User: What surface does this 92-residue minibinder cover on its target, DNA polymerase III subunit chi from Chlamydiota?

Target: MVLLYPGKRKLISLKNNNKVVFFQIRAIKEKLIKLIQTAIYHFEKKENLLIYVQDDAALKFVDELLWKTPKEGFLPHIIADENTSDFIVITKSKNNLNKAKYLFNLSLDLVDFDPSYKVIYDFDDYTTEIKQQKSKKRFEIYRNAGFKIESY

Starting binder: MAEEVIRVAKELGFELDEEEEEFLRELFANPKTEKGKRFKEALEYALERVEEALANPKLSEKLKENYINSFQKYLRDLFTVWKKEKEEEEKQ

Folding the sequences together gives this model.
């Protein structure tokens, strides 16, 4: 898929600034640790982060998790399905509700996210075979969309 | 800023005793530690967000409720941490 911006198509392609951080995880707890660390990092820098979840159960779980953050700091955040200006937003909406440059994908969905995100955080999930296969499919979607993929 | 937090909490139906009100005043006047400074900053942010949400007629009632719940949960968790720390100090 080719990104089309008026008068800037060639420059965007040459810069290759948009990337996906693909965390390798073998336990659900590792996924949650990466979420908390990433959310704290962006909140402290006052950088908007959108946390995408697939259903209401995940939405409630992440909300509770962020309230139970270690003693060093609670993370102010909001659950939203409409536009807001908050730093940390948890949503089921595919729309960029808080004009974030950073997206944390906690879903298993095969979503073709807006290429304007500077960084997308996602997982190479080895906790089950089904999740691993979905991670492979998301990798291909990101690669075909032109993201630079960095695995960790 | 403590008085604004106290006023808004009461308007939203969050019960505050005298000890909790005094803790908030102390936190805002002299947070003492880096942890206290972070609590103060986050509470200021949460207060601003809930006040803006309640003043915005275009926000859905669901989103306004989410801001109210977020603010109340922050206060609840803050007091839980503070009361635990106070109990530990009294044992020394």
């Amino acid at each position: 898929m080719v990104l089309l911006y008026p008068g800037k198509r060639k420059l965007i392609s040459l810069k290759n600034n948009n990337k996906v951080v693909f965390f390798q995880i073998r336990a659900i707890k590792e996924k949650l640790i990466k979420l908390i660390q990433t959310a704290i990092y962006h909140f402290e820098k006052k950088e908007n982060l959108l946390i995408y979840v697939q259903d209401d159960a995940a939405l409630k779980f992440v909300d509770e998790l962020l309230w139970k953050t270690p003693k060093e700091g609670f993370l102010p955040h909001i659950i939203a399905d409409e536009n807001t200006s908050d730093f940390i937003v948890i949503t089921k909406s595919k729309n960029n509700l808080n004009k974030a440059k950073y997206l944390f994908n906690l879903s298993l969905d095969l979503v073709d996210f807006d290429p304007s995100y500077k960084v997308i955080y996602d997982f190479d999930d080895y906790t089950t075979e089904i999740k691993q296969q979905k991670s492979k499919k998301r990798f291909e979607i990101y690669r075909n969309a032109g993201f630079k993929i960095e695995s960790y | 800023m403590a008085e604004e937090v106290i006023r808004v909490a009461k308007e939203l139906g969050f019960e505050l005793d005298e000890e909790e009100e005094e803790f908030l005043r102390e936190l805002f006047a002299n947070p003492k530690t880096e942890k206290g400074k972070r609590f103060k900053e986050a509470l200021e942010y949460a207060l601003e967000r809930v006040e803006e949400a309640l003043a915005n007629p275009k926000l859905s009632e669901k989103l306004k409720e989410n801001y109210i719940n977020s603010f109340q949960k922050y206060l609840r968790d803050l007091f839980t941490v503070w009361k635990k720390e106070k109990e530990e100090e009294e044992k020394q």

Expert: It covers a long target loop, with hydrophobic F74, P76 and I78 and acidic E72, E82 and D86, plus W67 on a neighbouring helix. The binder mainly uses helices 3 and 4. All structures and outcomes here are computed rather than measured.

User: How does L63N/K73W affect complex formation?

Expert: Complex formation is predicted to be strongly disfavoured, so the start remains the incumbent, the best design so far. On helix 4, binder L63 rests against target A80 and E82, while binder K73 meets target W67 and forms salt bridges with target D63 and E64. The variant has no reliable placement. Losing either the hydrophobic contact or the charge pairing could be responsible.

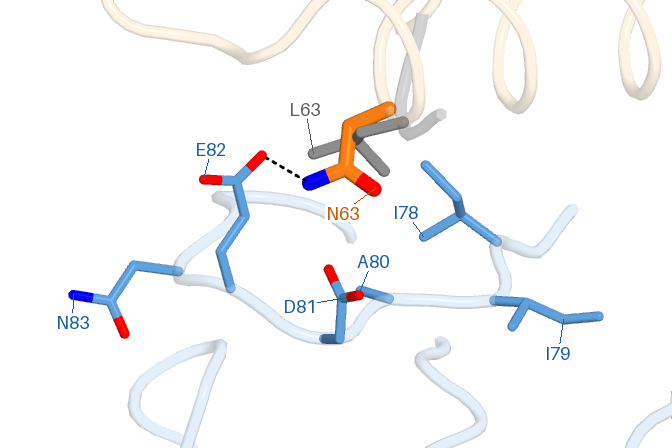
L63N beside target I78, A80 and E82, with the old side chain gray, the new one orange and the target blue. Dashes in these pictures mark polar contacts in a single prediction; the description keeps to bonds found in a majority of the models.

User: Is S70N affinity-enhancing, affinity-reducing or neutral?

Expert: It is predicted to enhance affinity and becomes the incumbent. On helix 4, asparagine keeps serine's hydrogen bond to the target H77 backbone and also reaches target W67, which probably explains the gain. Target I78 now touches binder L63 instead of binder N66.

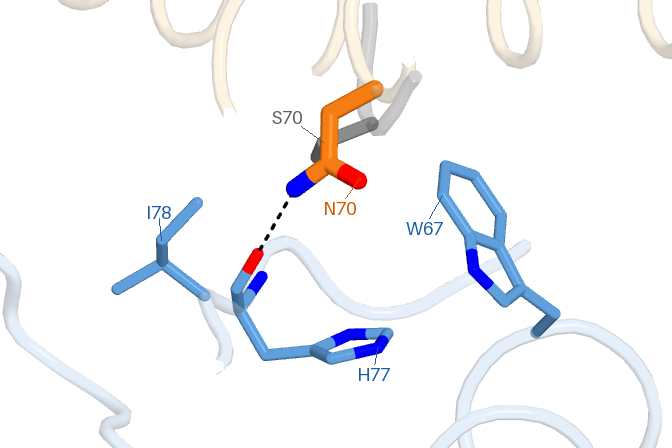
S70N with target W67, H77 and I78.

User: Which direction does binding move with R49N/N70R?

Expert: Sharply downward, in the prediction. Binder R49, on helix 3, hydrogen-bonds to target S85 and pairs with target D86. Asparagine lacks that charge and reach, while arginine may be too long for binder N70's place against the target backbone. No convincing complex emerges, and the swaps' effects cannot be separated.

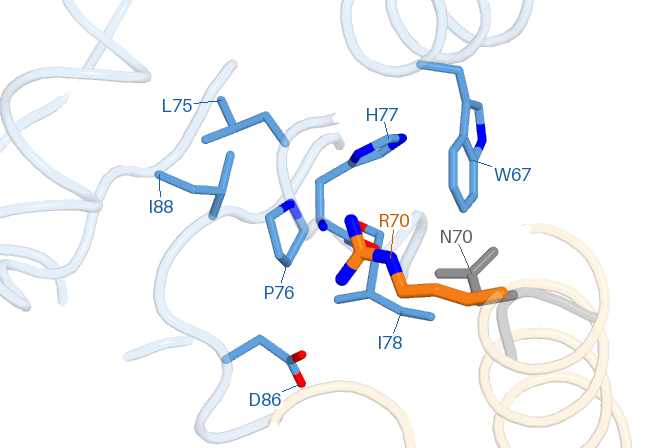
N70R, laid onto the earlier pose, near target W67, P76 and H77.

User: Does R49K/L63F sacrifice, preserve or improve binding strength?

Expert: It sacrifices much of the predicted strength, leaving the binding mode uncertain. Lysine keeps the charge facing target D86 but has different hydrogen-bonding geometry. Phenylalanine adds bulk where binder L63 fits against target I78, A80 and E82. Either could spoil the fit.

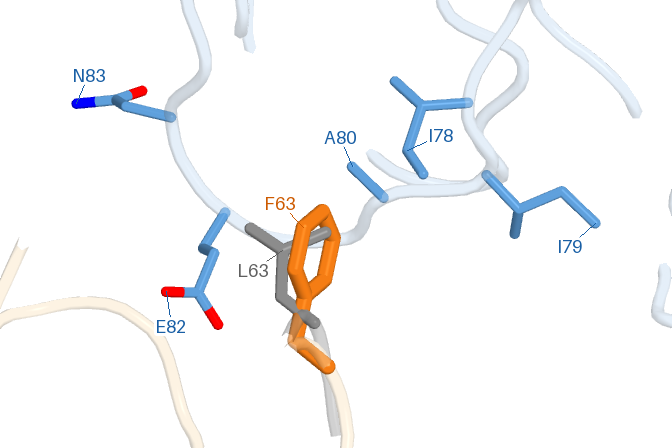
L63F, superimposed on the earlier pose, near target I78, A80 and E82.

User: What does A42I/Y45R mean for target engagement?

Expert: Much weaker engagement is expected, with no dependable pose. In the incumbent, both helix 3 residues touch target P76, and binder Y45 also lies against target F87 and hydrogen-bonds to its backbone and to target D86. Arginine probably cannot replace that combination of ring and hydroxyl, and isoleucine may crowd the proline.

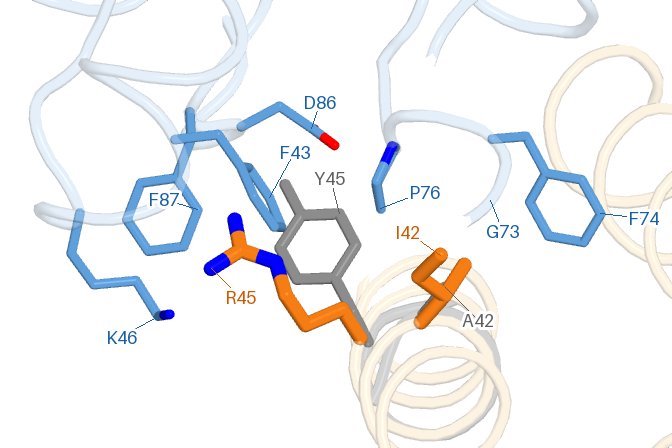
A42I/Y45R, laid onto the earlier pose, with target P76, D86 and F87.

User: I'm considering ordering E41F/D77L. Does it bind better or worse than the incumbent?

Expert: Better, by prediction, and both swaps carry forward. Binder E41 on helix 3 has no lasting partner, whereas phenylalanine reaches target F43. On helix 4, leucine keeps aspartate's contact with target F74 and adds target W67. Hydrophobic groups plausibly suit these aromatic surfaces better than acids do, though neither swap is isolated.

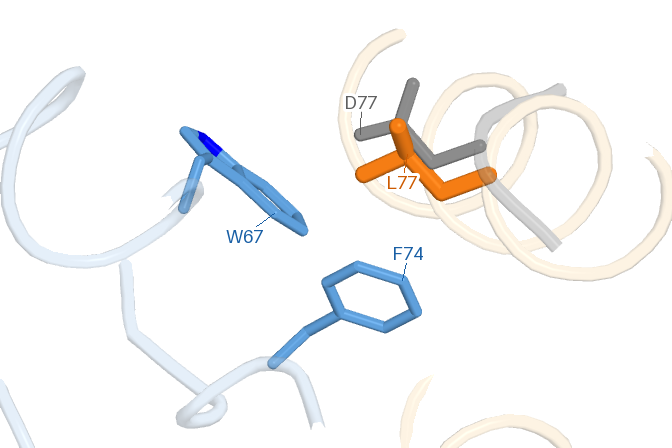
D77L beside target W67 and F74.

User: Is complex formation favoured or disfavoured by L63I/L77R?

Expert: It is predicted to be heavily disfavoured. Isoleucine at binder position 63 keeps target A80 and E82 but loses target I78. Binder R77 still touches target F74 and gains a hydrogen bond to the target G73 backbone, but gives up target W67. The lost hydrophobic packing seems to outweigh the new bond.

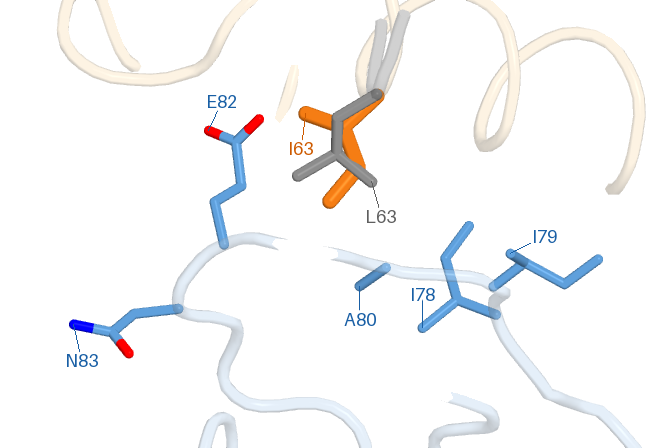
L63I with target I78, A80 and E82.

User: How would you categorise the effect of R38P/R49M on affinity?

Expert: As affinity-reducing, in the model. In the incumbent, binder R38 forms a salt bridge with target E72, and binder R49 hydrogen-bonds to target S85. Their replacements only graze the loop. Removing positive charge beside an acidic surface probably hurts, and proline may also strain helix 3.

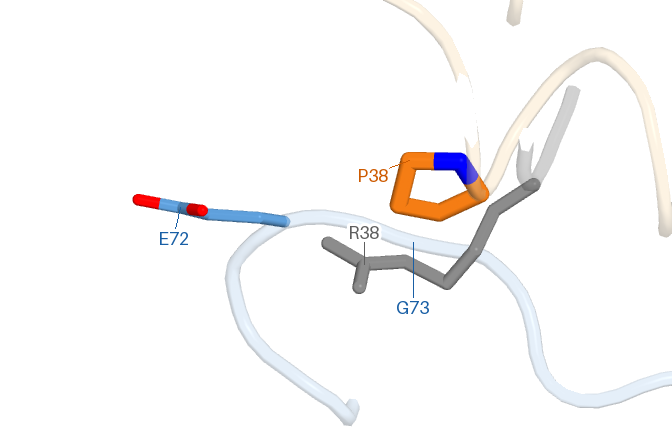
R38P near target E72 and G73.

User: Which way does binding go with R49W/N70A?

Expert: Predicted binding falls steeply, and the variant cannot be placed with confidence. Alanine lacks the amide that binder N70 presents to target W67 and the H77 backbone. Tryptophan may be an awkward substitute for binder R49 beside polar target S85.

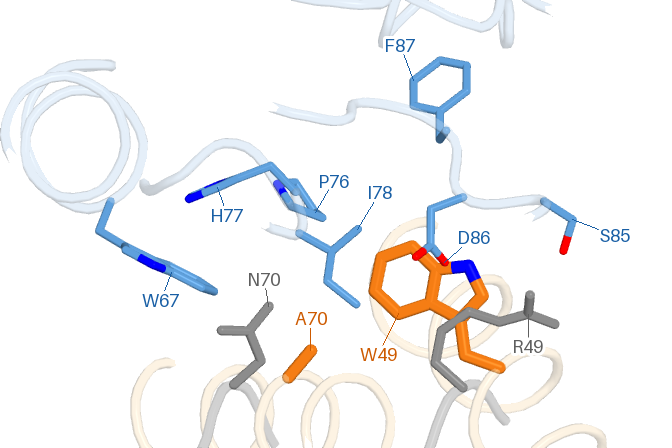
R49W/N70A with target W67, H77, S85 and D86.

User: Is binding strength gained, kept or sacrificed with Y45L/L63F?

Expert: A large sacrifice is predicted. Binder L45 only brushes target P76 and F87, without tyrosine's hydrogen bonds. Binder F63 trades target I78 for T84, and binder Y67 loses its hold on target D86. A new salt bridge from binder R49 to that aspartate apparently cannot compensate.

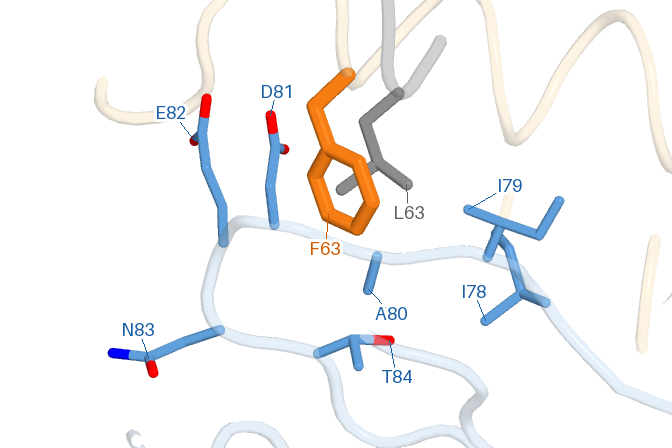
L63F among target I78, A80, E82 and T84.

User: Predict the consequence of Y74F for target engagement.

Expert: Essentially no change is expected, so the incumbent stays. This helix 4 ring still meets target W67 and F74 without its hydroxyl, suggesting that group contributes little. It loses target P76, which binder A42 picks up.

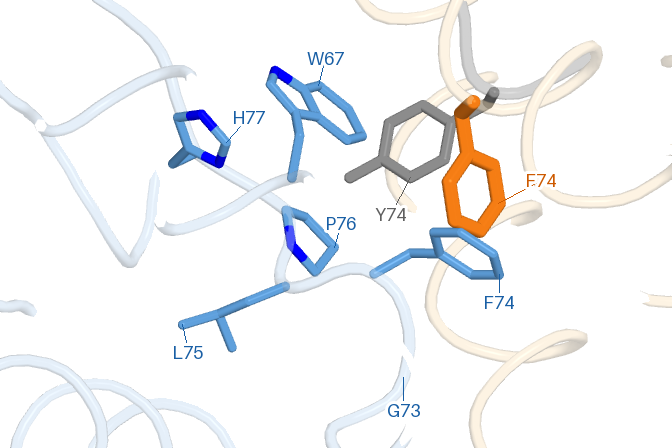
Binder Y74F with target W67, F74 and P76.

User: If I order F41H/L78E, should I expect better or worse binding?

Expert: Far worse, according to the prediction, with no trustworthy bound arrangement. Histidine is a more polar partner for target F43 than binder F41 is. Binder L78, on helix 4, has no consistent target contact, so lost contacts cannot explain any effect there, though glutamate might disturb the binder's own packing.

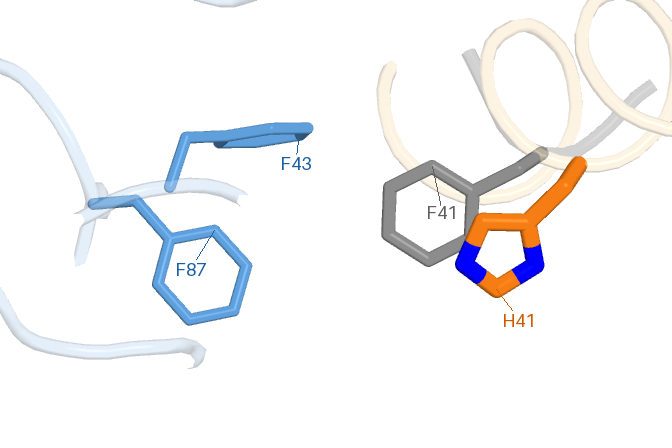
F41H, overlaid on the earlier pose, with target F43 and F87.

User: What happens to complex formation with Y74R?

Expert: It is predicted to be favoured, making this the incumbent. Binder Y74 lies against target W67, F74 and P76. Arginine keeps the tryptophan contact and hydrogen-bonds to the target G73 backbone, while binder K35 gains a salt bridge with target E72. Since tyrosine and phenylalanine fare alike, the benefit may come from a long, flexible donor reaching the loop's backbone.

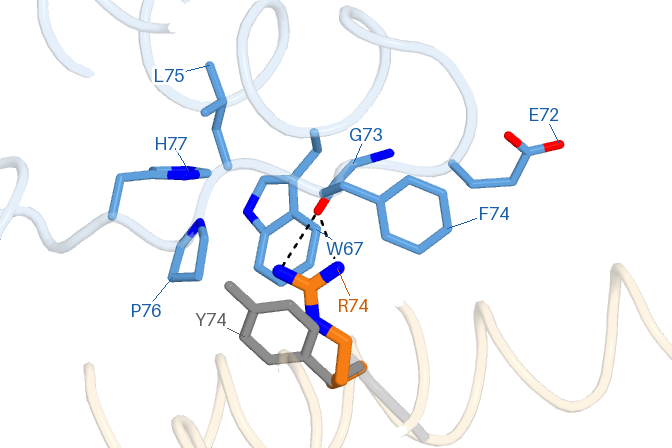
Binder Y74R with target W67, G73 and F74.

User: Does L59D/L63R count as enhancing, reducing or neutral for affinity?

Expert: Strongly reducing, as computed, and no clear pose results. Binder L59, in a loop, skims target E82, so aspartate there could be repelled. Arginine at binder position 63 might pair with that glutamate, but probably fits target I78 and A80 less well than leucine.

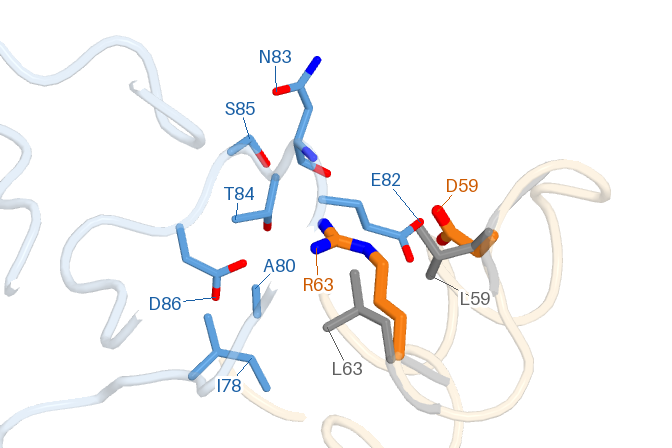
L59D/L63R, laid onto the earlier pose, near target I78, A80 and E82.

User: Does binding move up, down or nowhere with A42S/N66R?

Expert: Upward, in the prediction, and both swaps join the incumbent. On helix 4, binder N66 hydrogen-bonds to the target I79 backbone, whereas arginine packs against that residue. Binder S42 lightly touches target P76, where alanine by now has no steady contact. Elsewhere, binder F41 gains target K46, and binder R74 bonds to the target F74 backbone, though some other loop contacts lapse. The contacts do not single out a cause.

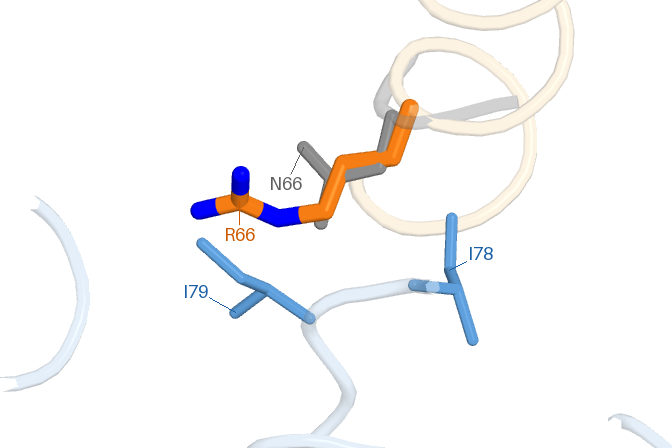
N66R beside target I78 and I79.

User: Does F39L/F41L improve, preserve or sacrifice strength?

Expert: It sacrifices a great deal of modelled strength. On helix 3, binder L39 retains phenylalanine's contact with target F74 and adds G73, but binder L41 loses target F43 and K46. That suggests position 41 needs the ring's reach, although this trial does not isolate it.

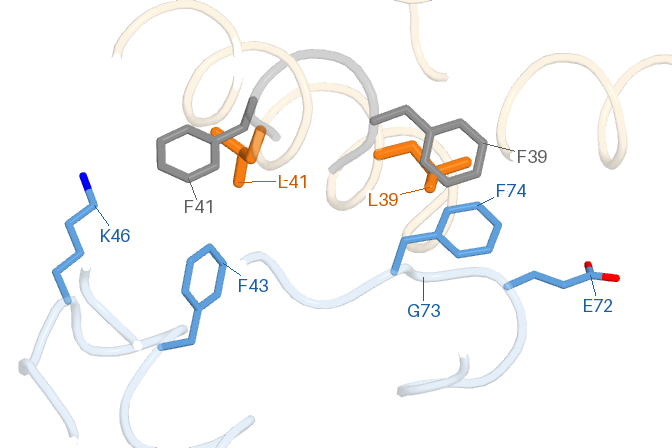
F39L/F41L with target F43, K46, G73 and F74.

User: Which design comes out best overall?

Expert: The one carrying E41F/A42S/N66R/S70N/Y74R/D77L. It is predicted to bind far better than the start, with a confidently modelled interface.

Final binder: MAEEVIRVAKELGFELDEEEEEFLRELFANPKTEKGKRFKFSLEYALERVEEALANPKLSEKLKERYINNFQKRLRLLFTVWKKEKEEEEKQ

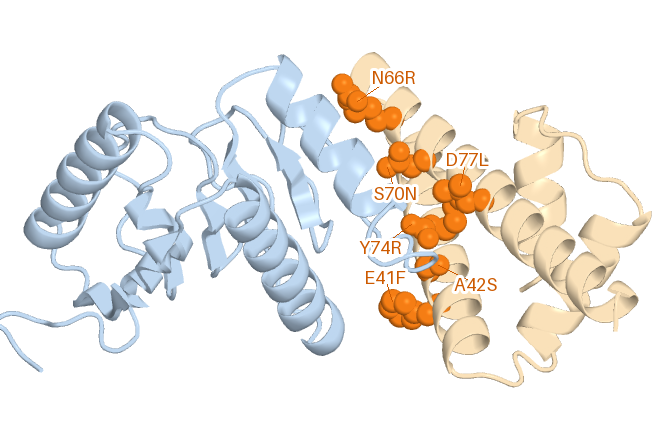
The final complex, with the target pale blue, the binder pale orange and side chains that differ from the start as orange spheres.

User: What does this target want from a binder?

Expert: The predictions favour hydrophobic cover for its aromatic residues, with binder F41 on target F43 and binder L77 on target W67 and F74. They also favour side chains that touch target W67 while hydrogen-bonding to the loop backbone, as binder N70 and R74 do. Those are the gains established by single swaps.

Further along the loop, they favour binder tyrosines Y45 and Y67 bonding to target D86, leucine at binder 63 against target I78, and arginines at binder 38 and 49 near target E72 and D86. Binder R66 with S42 also helps.

The designs predicted to fare worse replace binder R49 or L63, even conservatively, give up the binder's F41 or Y45, or put a charge at binder 77. Those losses all come from paired swaps, so each warning is an inference. Overall, the predictions favour keeping those anchors while adding hydrophobic contact and backbone hydrogen bonds around them.